# Notebook: a nanobody against a bacterial zinc-ribbon protein

The target is a zinc-ribbon domain-containing protein from Eubacteriales.

Target sequence: MAFTHKTARYKVIADSGGNRYSFFCDITGALLHTTDPIQAETQEQELETAWEDARKYFNRCHKCGKWVSNAMYNADVAECVECAPWEDPPRYCSHCGKEITSAEIFCPRCGKRLQYGGEGL

Starting nanobody, the first parent sequence, numbered sequentially along the chain: QVQLQESGGGLVQAGGSLRLSCAASGNTSNIWNMGWYRQAPGKEREFVASILDTGNTYYADSVKGRFTISRDNAKNTVYLQMNSLKPEDTAVYYCAVYLLNERNPNRLDEYWGQGTQVTVSS

In silico complex, binder last:
């Protein structure tokens, strides 16, 4: 069965009340959401229900179709940062939320590296 | 289907370095993500670092700048270079791999190693 972009990549966890589903950012591998136990007639229906619950934590890249976290999504063009790295300085630090008002390489509050468009890192 | 063997743990003084290795054997053709986790006594297992099939790496804030994850695709082995070790890094370190399921590549199959002890003394 071929890979699809209908959902983010996921694992299934057997639980006493039904299967739980964990969904991962397609480009970082970070776990973004695990559902409560789900009961449905088929595993396909289980997955559909699980994804409806999880989808709000993800953004779909309109170029490659991958589902990614907010931190890995360039909302200006609706693409993941692998397809469209940010071209300009970010407005806010993705780690601490500090507003970025000048061209900094590192966040002046928390010291984390800021993501810029076109950067090869 | 996949077995993971960690090695490289041990006792080291604070400020020292260790290099962990995790070799994957068995059916390893579809590895998507390999990573390291750690668990100190009385605490929950926590993420340390990961490396994806793209080569991209991600780190917990507590280890950024001190730890480096890398992989050798030919050997299906992931490494964790740990520098500037602190007593709070003391834990059992576990390797985990996520494979794309052969019948449904949207689904991940998760495998864990048995762990290797790292002890950092003052």
């Amino acid at each position: 069965m071929a890979f699809t972009h209908k959902t983010a990549r996921y694992k299934v966890i057997a639980d006493s009340g039904g299967n739980r589903y964990s969904f991962f950012c397609d480009i970082t591998g970070a776990l973004l959401h695990t559902t409560d136990p789900i009961q449905a007639e088929t595993q396909e229906q289980e997955l559909e229900t699980a994804w409806e619950d999880a989808r709000k934590y993800f953004n779909r890249c309109h170029k490659c179709g991958k589902w990614v976290s907010n931190a890995m999504y360039n909302a200006d063009v609706a693409e993941c940062v692998e397809c469209a790295p940010w071209e300009d300085p970010p407005r806010y630090c993705s780690h601490c939320g500090k507003e970025i008002t000048s061209a900094e390489i590192f966040c002046p509050r928390c010291g984390k590296r800021l993501q810029y468009g076109g950067e090869g890192l | 289907q996949v077995q993971l063997q960690e090695s490289g743990g041990g006792l080291v003084q604070a400020g020292g370095s260790l290099r962990l290795s995790c070799a994957a054997s068995g059916n390893t053709s579809n590895i998507w993500n390999m990573g390291w986790y750690r668990q100190a006594p009385g605490k929950e297992r926590e993420f340390v670092a990961s490396i994806l099939d793209t080569g991209n790496t991600y780190y917990a804030d507590s280890v950024k700048g001190r730890f480096t994850i890398s992989r050798d695709n030919a050997k299906n082995t992931v490494y964790l270079q740990m520098n500037s070790l602190k007593p709070e890094d003391t834990a059992v370190y576990y390797c985990a791999v996520y494979l794309l399921n052969e019948r449904n590549p949207n689904r991940l199959d998760e495998y864990w190693g048995q762990g290797t002890q790292v002890t950092v003394s003052s």

Every structure and every binding outcome described here is computed by a model; none has been measured.

## 1. p.Asn56Leu + p.Arg107Trp

This candidate changes CDR2 and CDR3 together, and it is predicted to bind worse than the parent sequence, which stays in place. In the parent, binder Asn56 hydrogen-bonds to target Glu82. Leu56 gives that up and rests on target Ile27 instead. Trp107 keeps Arg107's contacts with target Tyr10 and Val12 and adds Gln43, while the neighbouring binder Asn106 loses its packing against target Thr4. A likely reason is that greasy Leu56 leaves the charged Glu82 without its polar partner, though the pair was not separated.

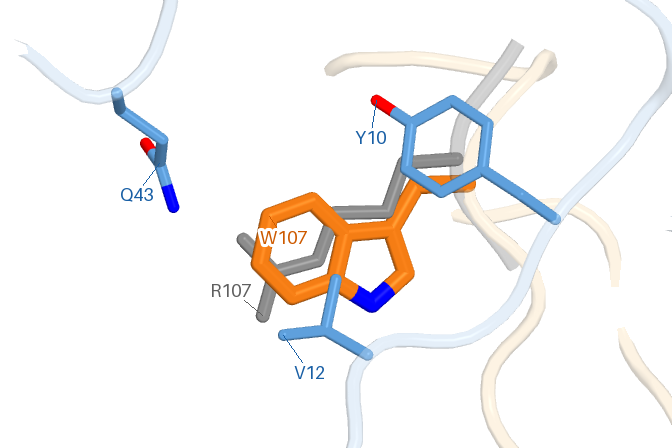
Close-up of p.Arg107Trp, with the old side chain in gray, the new one in orange and target residues Tyr10, Val12 and Gln43 in blue. Throughout, dashed lines are the polar contacts of just the one model drawn; the text counts only contacts that most of the models share.

## 2. p.Asn106Val + p.Leu108Arg

Both mutations fall in CDR3. The candidate is predicted to bind far worse, so the parent sequence is unchanged. Parent Asn106 touches target Phe3, Thr4 and Tyr10, and its side chain hydrogen-bonds to Thr4 and to the backbone of Thr4 and Thr7. Parent Leu108 sits among target Arg9, Tyr10 and Phe24. Both residues also pair backbone to backbone with Tyr10. For the mutant, the model finds no placement it can trust, so no new contacts can be read. Arg108 would bring a positive charge to the place where Leu108 meets the positively charged Arg9, which may contribute.

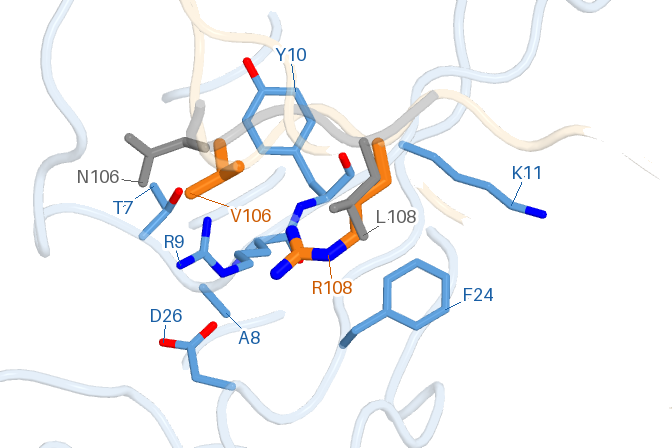
Close-up of p.Asn106Val and p.Leu108Arg, with the variant laid onto the earlier design's pose, near target residues Arg9, Tyr10 and Phe24.

## 3. p.Arg103Ile + p.Asn106Leu

Here CDR3 changes at two positions, and predicted binding is about the same as the parent's. The parent sequence is kept. Arg103 meets target Met1 only through a backbone-to-backbone hydrogen bond, and Ile103 has no lasting contact. Leu106 loses the side-chain hydrogen bonds of Asn106 but keeps the backbone pairing with target Tyr10 and leans on Phe3, Thr7 and Tyr10. Nearby, binder Pro105 lets go of target Met1 and Ala2. The greasy contacts of Leu106 may roughly offset the lost polar ones.

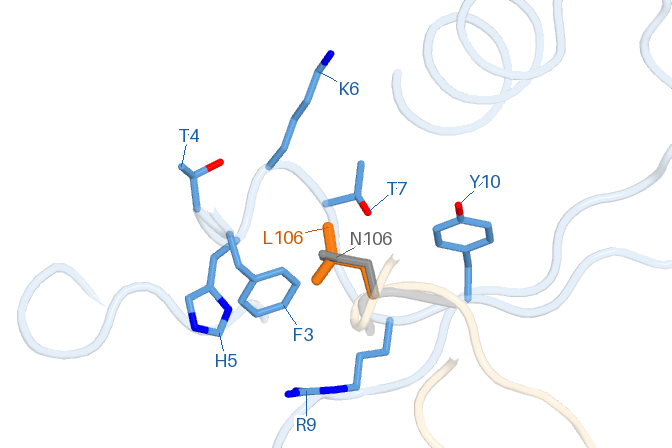
Close-up of p.Asn106Leu beside target residues Phe3, Thr4, Thr7 and Tyr10.

## 4. p.Leu100Tyr + p.Arg107His

The next candidate again alters CDR3 twice. It is predicted to bind worse, and neither mutation is carried forward. On paper little moves: Tyr100 still lies against target Arg9, as Leu100 does, and His107 still covers target Tyr10 and Val12, as Arg107 does. The one recorded loss is binder Asn106's packing against target Thr4. These contacts are too similar to explain the drop, and the pair does not show which mutation matters more.

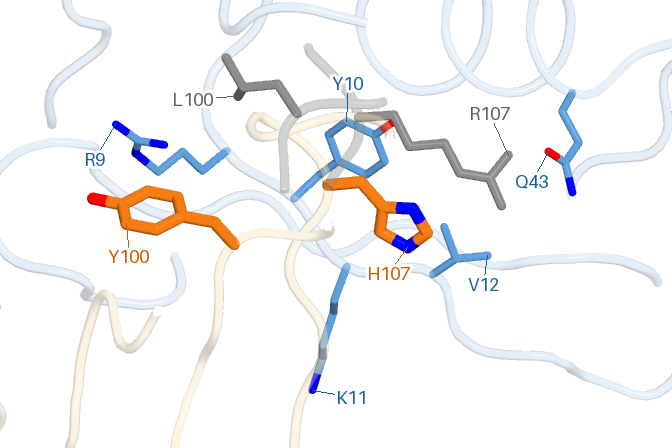
Close-up of p.Leu100Tyr and p.Arg107His near target residues Arg9, Tyr10 and Val12.

## 5. p.Leu52Ile + p.Glu102Met

One mutation is in CDR2, the other in CDR3, and the candidate is predicted to bind far worse. The parent sequence stands. Its Leu52 packs against target Ile27 and Thr28, while Glu102 only grazes target Met1. With both replaced, the model no longer gives a reliable pose. Isoleucine is about as greasy as leucine, so a loss of hydrophobic character does not account for the result, and the contacts leave the cause open.

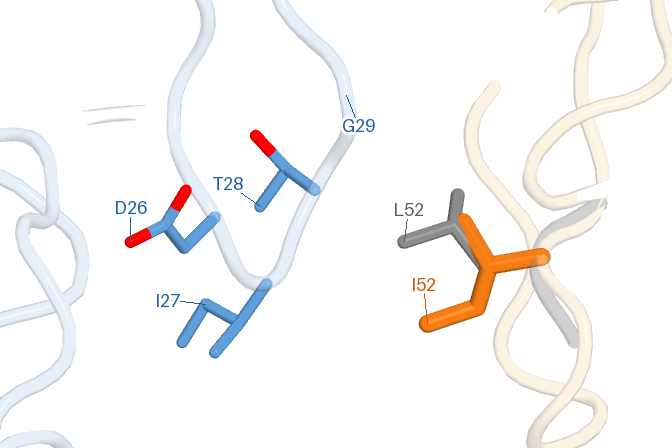
Close-up of p.Leu52Ile, with the variant laid onto the earlier design's pose, near target residues Ile27 and Thr28.

## 6. p.Asn33Leu + p.Leu52Asn

This candidate pairs a CDR1 mutation with one in CDR2. It is predicted to bind better, and both mutations enter the new parent sequence. Leu33 packs against target Gly29, which Asn33 only brushed. Asn52 trades Leu52's greasy contacts for hydrogen bonds to target Glu82 and the backbone of Ile27. Around them, binder Ser50 now hydrogen-bonds to the backbone of target Thr28, Phe47 reaches Leu121, and Asn56 packs against Glu82. There are costs: Trp32 leaves target Phe24, and Asn106 loses its packing on Tyr10 and its bond to the Thr7 backbone. Polar Asn52 probably suits the charged Glu82 better than leucine does, but Leu33 came with it.

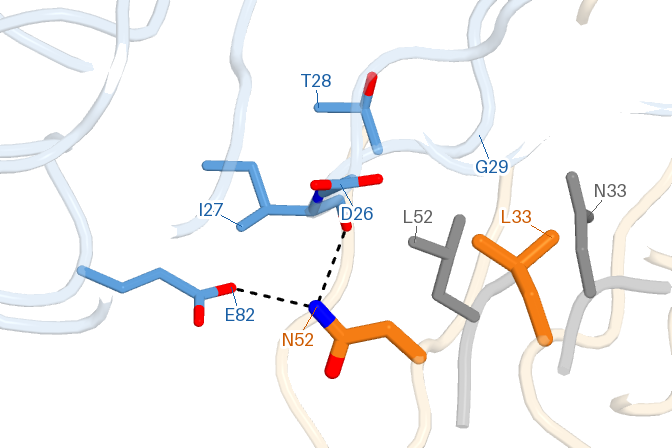
Close-up of p.Asn33Leu and p.Leu52Asn around target residues Ile27, Gly29 and Glu82.

## 7. p.Ser50Pro + p.Tyr58Gly

Two CDR2 residues change, and the candidate is predicted to bind far worse than the new parent sequence, which is retained. In that parent, Tyr58 covers target Ile27, Thr28, Met72 and Glu82 and hydrogen-bonds to Glu82. Gly58 merely grazes Thr28. Pro50 touches target Gly29 but loses Ser50's hydrogen bond to the Thr28 backbone. The whole pose shifts: binder Asn56 gains target Ile27 and Asn106 regains Tyr10, while Trp32 loses Gly29, Phe47 loses Leu121 and Asn52 loses Glu82. Glycine has no side chain to replace the tyrosine's broad contact, which is a plausible reason.

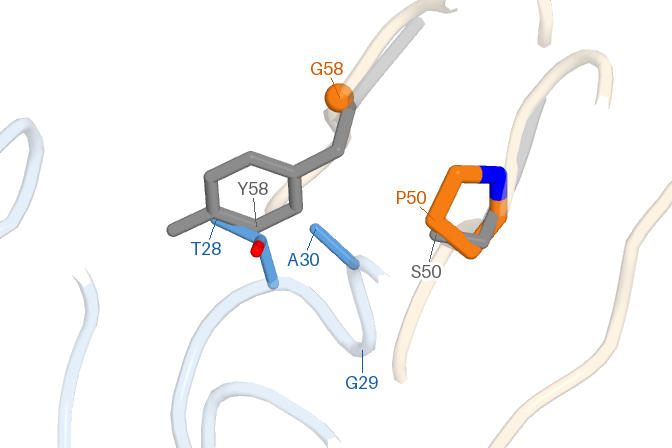
Close-up of p.Ser50Pro and p.Tyr58Gly, with the old binder laid onto the new pose, near target residues Thr28, Gly29 and Ala30.

## 8. p.Leu33His + p.Asn56Lys

CDR1 and CDR2 each take a basic-type side chain here. Predicted binding is far worse, and the parent sequence remains as it was. This happens despite several new contacts. His33 hydrogen-bonds to the backbone of target Ile27 and Thr28, Lys56 forms a salt bridge with Glu82, binder Trp32 regains Phe24, and binder Tyr37 bonds to the backbone of target Gly29 and Leu31. Against that, Asn52 loses its hydrogen bonds to Glu82 and the Ile27 backbone, and Phe47 loses Leu121. The new polar contacts may simply displace those of Asn52.

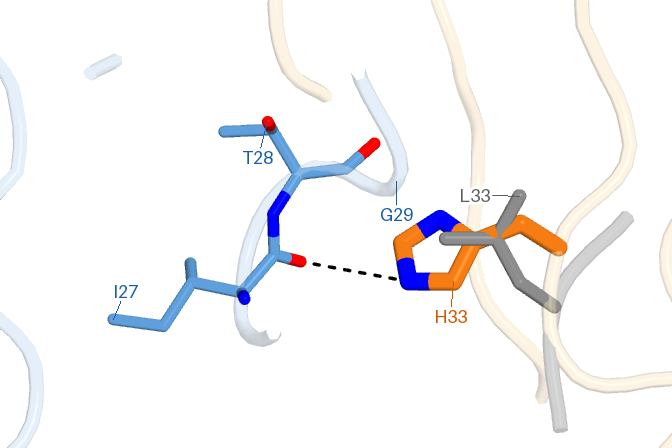
Close-up of p.Leu33His beside target residues Ile27, Thr28 and Gly29.

## 9. p.Tyr58Pro + p.Arg107Lys

With one mutation in CDR2 and one in CDR3, this candidate is predicted to bind far worse, so the parent sequence is kept. The mutant yields no trustworthy pose, and only the parent's contacts can be discussed. Tyr58 spans target Ile27, Thr28, Met72 and Glu82, and Arg107 lies along Tyr10 and Val12. Proline has neither the aromatic ring nor the hydroxyl of tyrosine, which may be part of the problem. Lysine preserves arginine's positive charge, so charge alone offers no explanation at position 107.

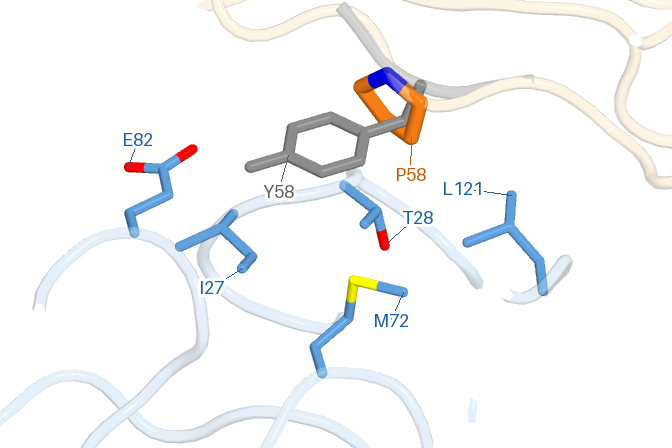
Close-up of p.Tyr58Pro, with the variant laid onto the earlier design's pose, near target residues Ile27, Thr28, Met72 and Glu82.

## 10. p.Tyr98Ile + p.Leu108Trp

Both CDR3 mutations touch the same target patch. The candidate is predicted to bind far worse, and the parent sequence is untouched. Tyr98 packs against target Phe24. Leu108 also meets Phe24, along with Arg9 and Tyr10, and pairs with the Tyr10 backbone through its own backbone. No confident arrangement emerges for the mutant. Tryptophan is much larger than leucine and may not fit among these residues, but the loss of Tyr98 could matter as well.

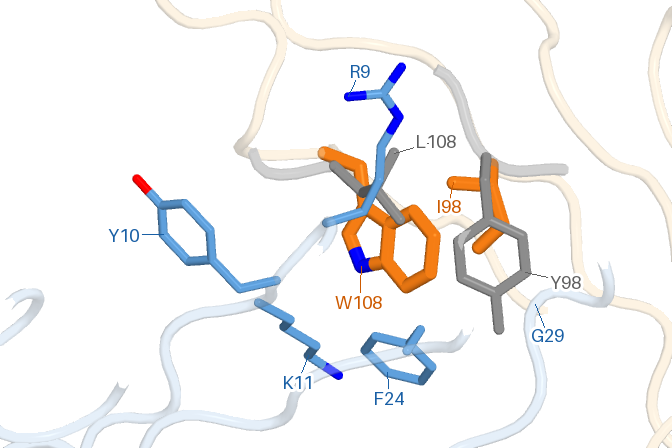
Close-up of p.Tyr98Ile and p.Leu108Trp around target residues Arg9, Tyr10 and Phe24.

## 11. p.Leu33Asn + p.Asn104Val

The first mutation restores the starting residue in CDR1; the second is new, in CDR3. Together they are predicted to bind better, and both are carried into the parent sequence, which still holds Asn52. Locally, contacts shrink. Asn33 only skims target Thr28 and Gly29, and Val104 skims Tyr10, where Asn104 had a hydrogen bond as well as packing on Met1. Binder Pro105 also loses target Phe3 and its backbone hydrogen bond to Arg9. In return, Asn106 packs against Tyr10 again and hydrogen-bonds to both the side chain and backbone of Thr7. That richer polar network may outweigh the losses.

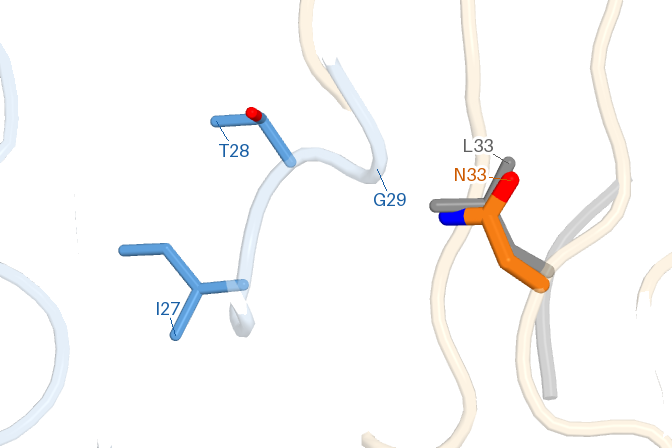
Close-up of p.Leu33Asn near target residues Ile27, Thr28 and Gly29.

## 12. p.Trp32Leu + p.Arg107Lys

This candidate alters CDR1 and CDR3 and is predicted to bind far worse. The parent sequence carries on without either mutation. Parent Trp32 spreads over target Arg9, Asp26 and Gly29, and Arg107 over Tyr10 and Val12. The model cannot place the mutant dependably. Leucine offers a smaller surface than tryptophan and no aromatic ring, a reasonable inference for the loss, though Lys107 is present too.

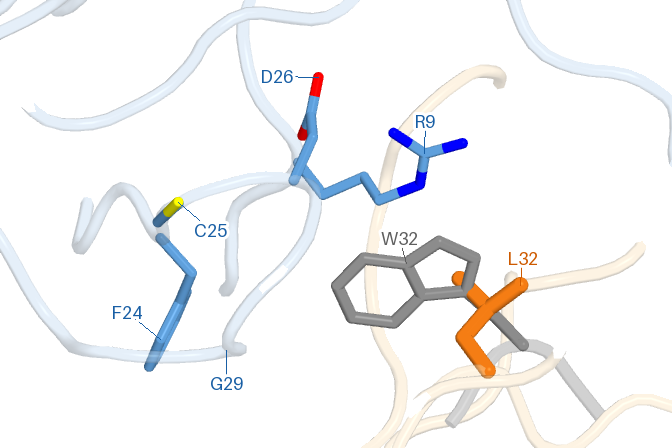
Close-up of p.Trp32Leu near target residues Arg9, Asp26 and Gly29.

## 13. p.Trp32Phe + p.Leu108Phe

Phenylalanine now replaces both Trp32 in CDR1 and Leu108 in CDR3. Predicted binding is far worse, and the parent sequence stays. Again there is no pose worth interpreting. In the parent, Trp32 meets target Arg9, Asp26 and Gly29, and Leu108 meets Arg9, Tyr10 and Phe24. Both mutations keep a greasy side chain, so size may be what matters: phenylalanine is smaller than tryptophan and bulkier than leucine.

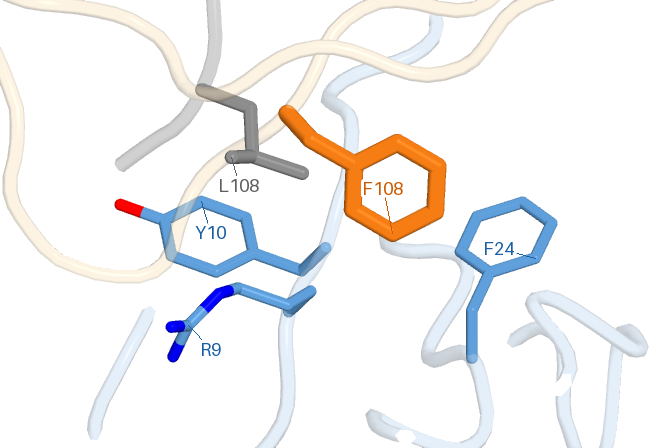
Close-up of p.Leu108Phe among target residues Arg9, Tyr10 and Phe24.

## 14. p.Tyr59Phe + p.Leu100Pro

A CDR2 mutation joins one in CDR3. The candidate is predicted to bind better, and both mutations pass into the parent sequence. Phe59 lightly touches target Leu121, where Tyr59 had no stable contact. Pro100 leaves target Arg9 and packs against Phe3. Binder Trp32 gains Phe3 too, and Phe47 gains Ala30. One unfavourable feature appears: binder Asp61 comes close to target Glu119, and both are negative. The added greasy contact around Phe3 may help, but the two mutations were not tested apart.

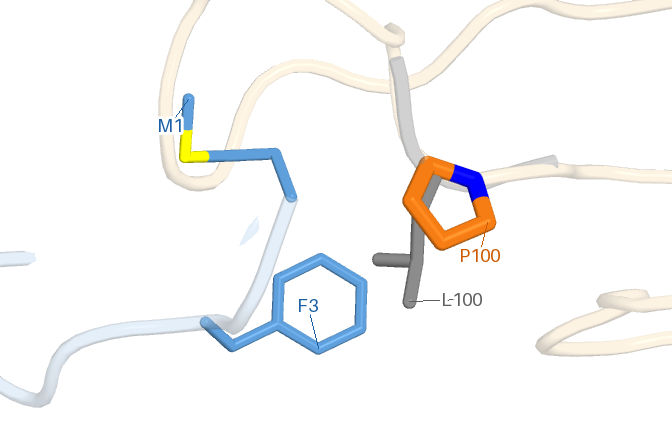
Close-up of p.Leu100Pro, with the old binder laid onto the new pose, near target residues Met1 and Phe3.

## 15. p.Tyr58Arg + p.Asn101Asp

Changing CDR2 and CDR3 once more, this candidate is predicted to bind far worse, and the parent sequence is retained. Tyr58's contacts with target Ile27, Thr28, Met72 and Glu82 disappear, and Arg58 packs only against Ala30. Asp101 loses the faint touch that Asn101 had on Met1. The pose moves, taking Trp32 off Phe3 and Phe47 off Ala30 and Leu121. Arginine lacks tyrosine's aromatic ring, and its positive charge finds no recorded contact with Glu82.

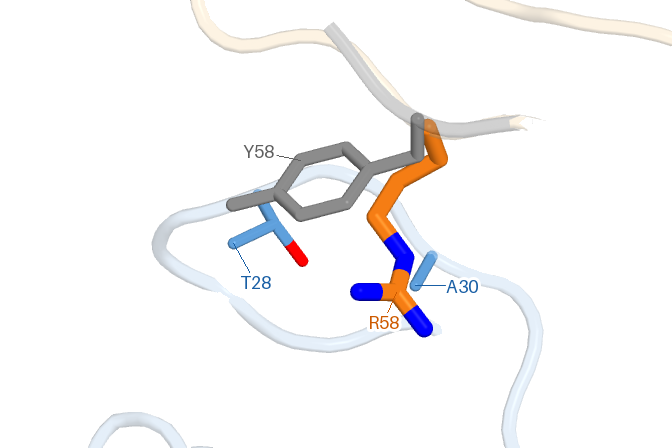
Close-up of p.Tyr58Arg, with the old binder laid onto the new pose, near target residues Thr28 and Ala30.

## The overall best

The best candidate is the one that introduced p.Tyr59Phe + p.Leu100Pro. Relative to the start it carries p.Leu52Asn + p.Tyr59Phe + p.Leu100Pro + p.Asn104Val, and it is predicted to bind far better.

Final nanobody: QVQLQESGGGLVQAGGSLRLSCAASGNTSNIWNMGWYRQAPGKEREFVASINDTGNTYFADSVKGRFTISRDNAKNTVYLQMNSLKPEDTAVYYCAVYLPNERVPNRLDEYWGQGTQVTVSS

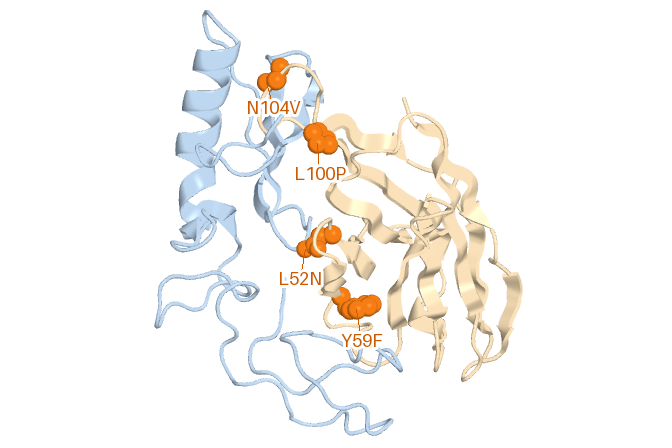
The whole final complex, with the target in pale blue, the binder in pale orange and the side chains that differ from the start as orange spheres.

## What this target wants from a binder

The predictions favor a polar CDR2 facing target Glu82 and the Ile27–Thr28 backbone. Asn52 and Asn56 both hydrogen-bond to Glu82, and Ser50 bonds to the Thr28 backbone. Leucine or lysine at 56, isoleucine at 52 and proline at 50 all appear in weaker candidates. Position 58 wants tyrosine: glycine, proline and arginine each coincide with a large predicted loss.

Around target Arg9 and Phe24, the predictions favor tryptophan at 32, tyrosine at 98 and leucine at 108. Smaller greasy residues at 32, isoleucine at 98, and arginine or bulky aromatics at 108 are best avoided. Near Phe3, proline at 100 accompanies a gain, whereas tyrosine there accompanies a loss.

Asn106 supplies a dense polar network to Thr4 and Thr7, yet leucine is roughly tolerated alongside p.Arg103Ile, so its side-chain bonds may not be essential. Arg107 looks worth keeping over tryptophan, histidine or lysine, although its contacts do not show why. Glu110 forms a salt bridge with target Lys11 but was never varied. Position 33 remains unsettled, since both leucine and asparagine arrived in improved pairs.

Every candidate carried two mutations, so each of these preferences is a lead rather than an isolated effect.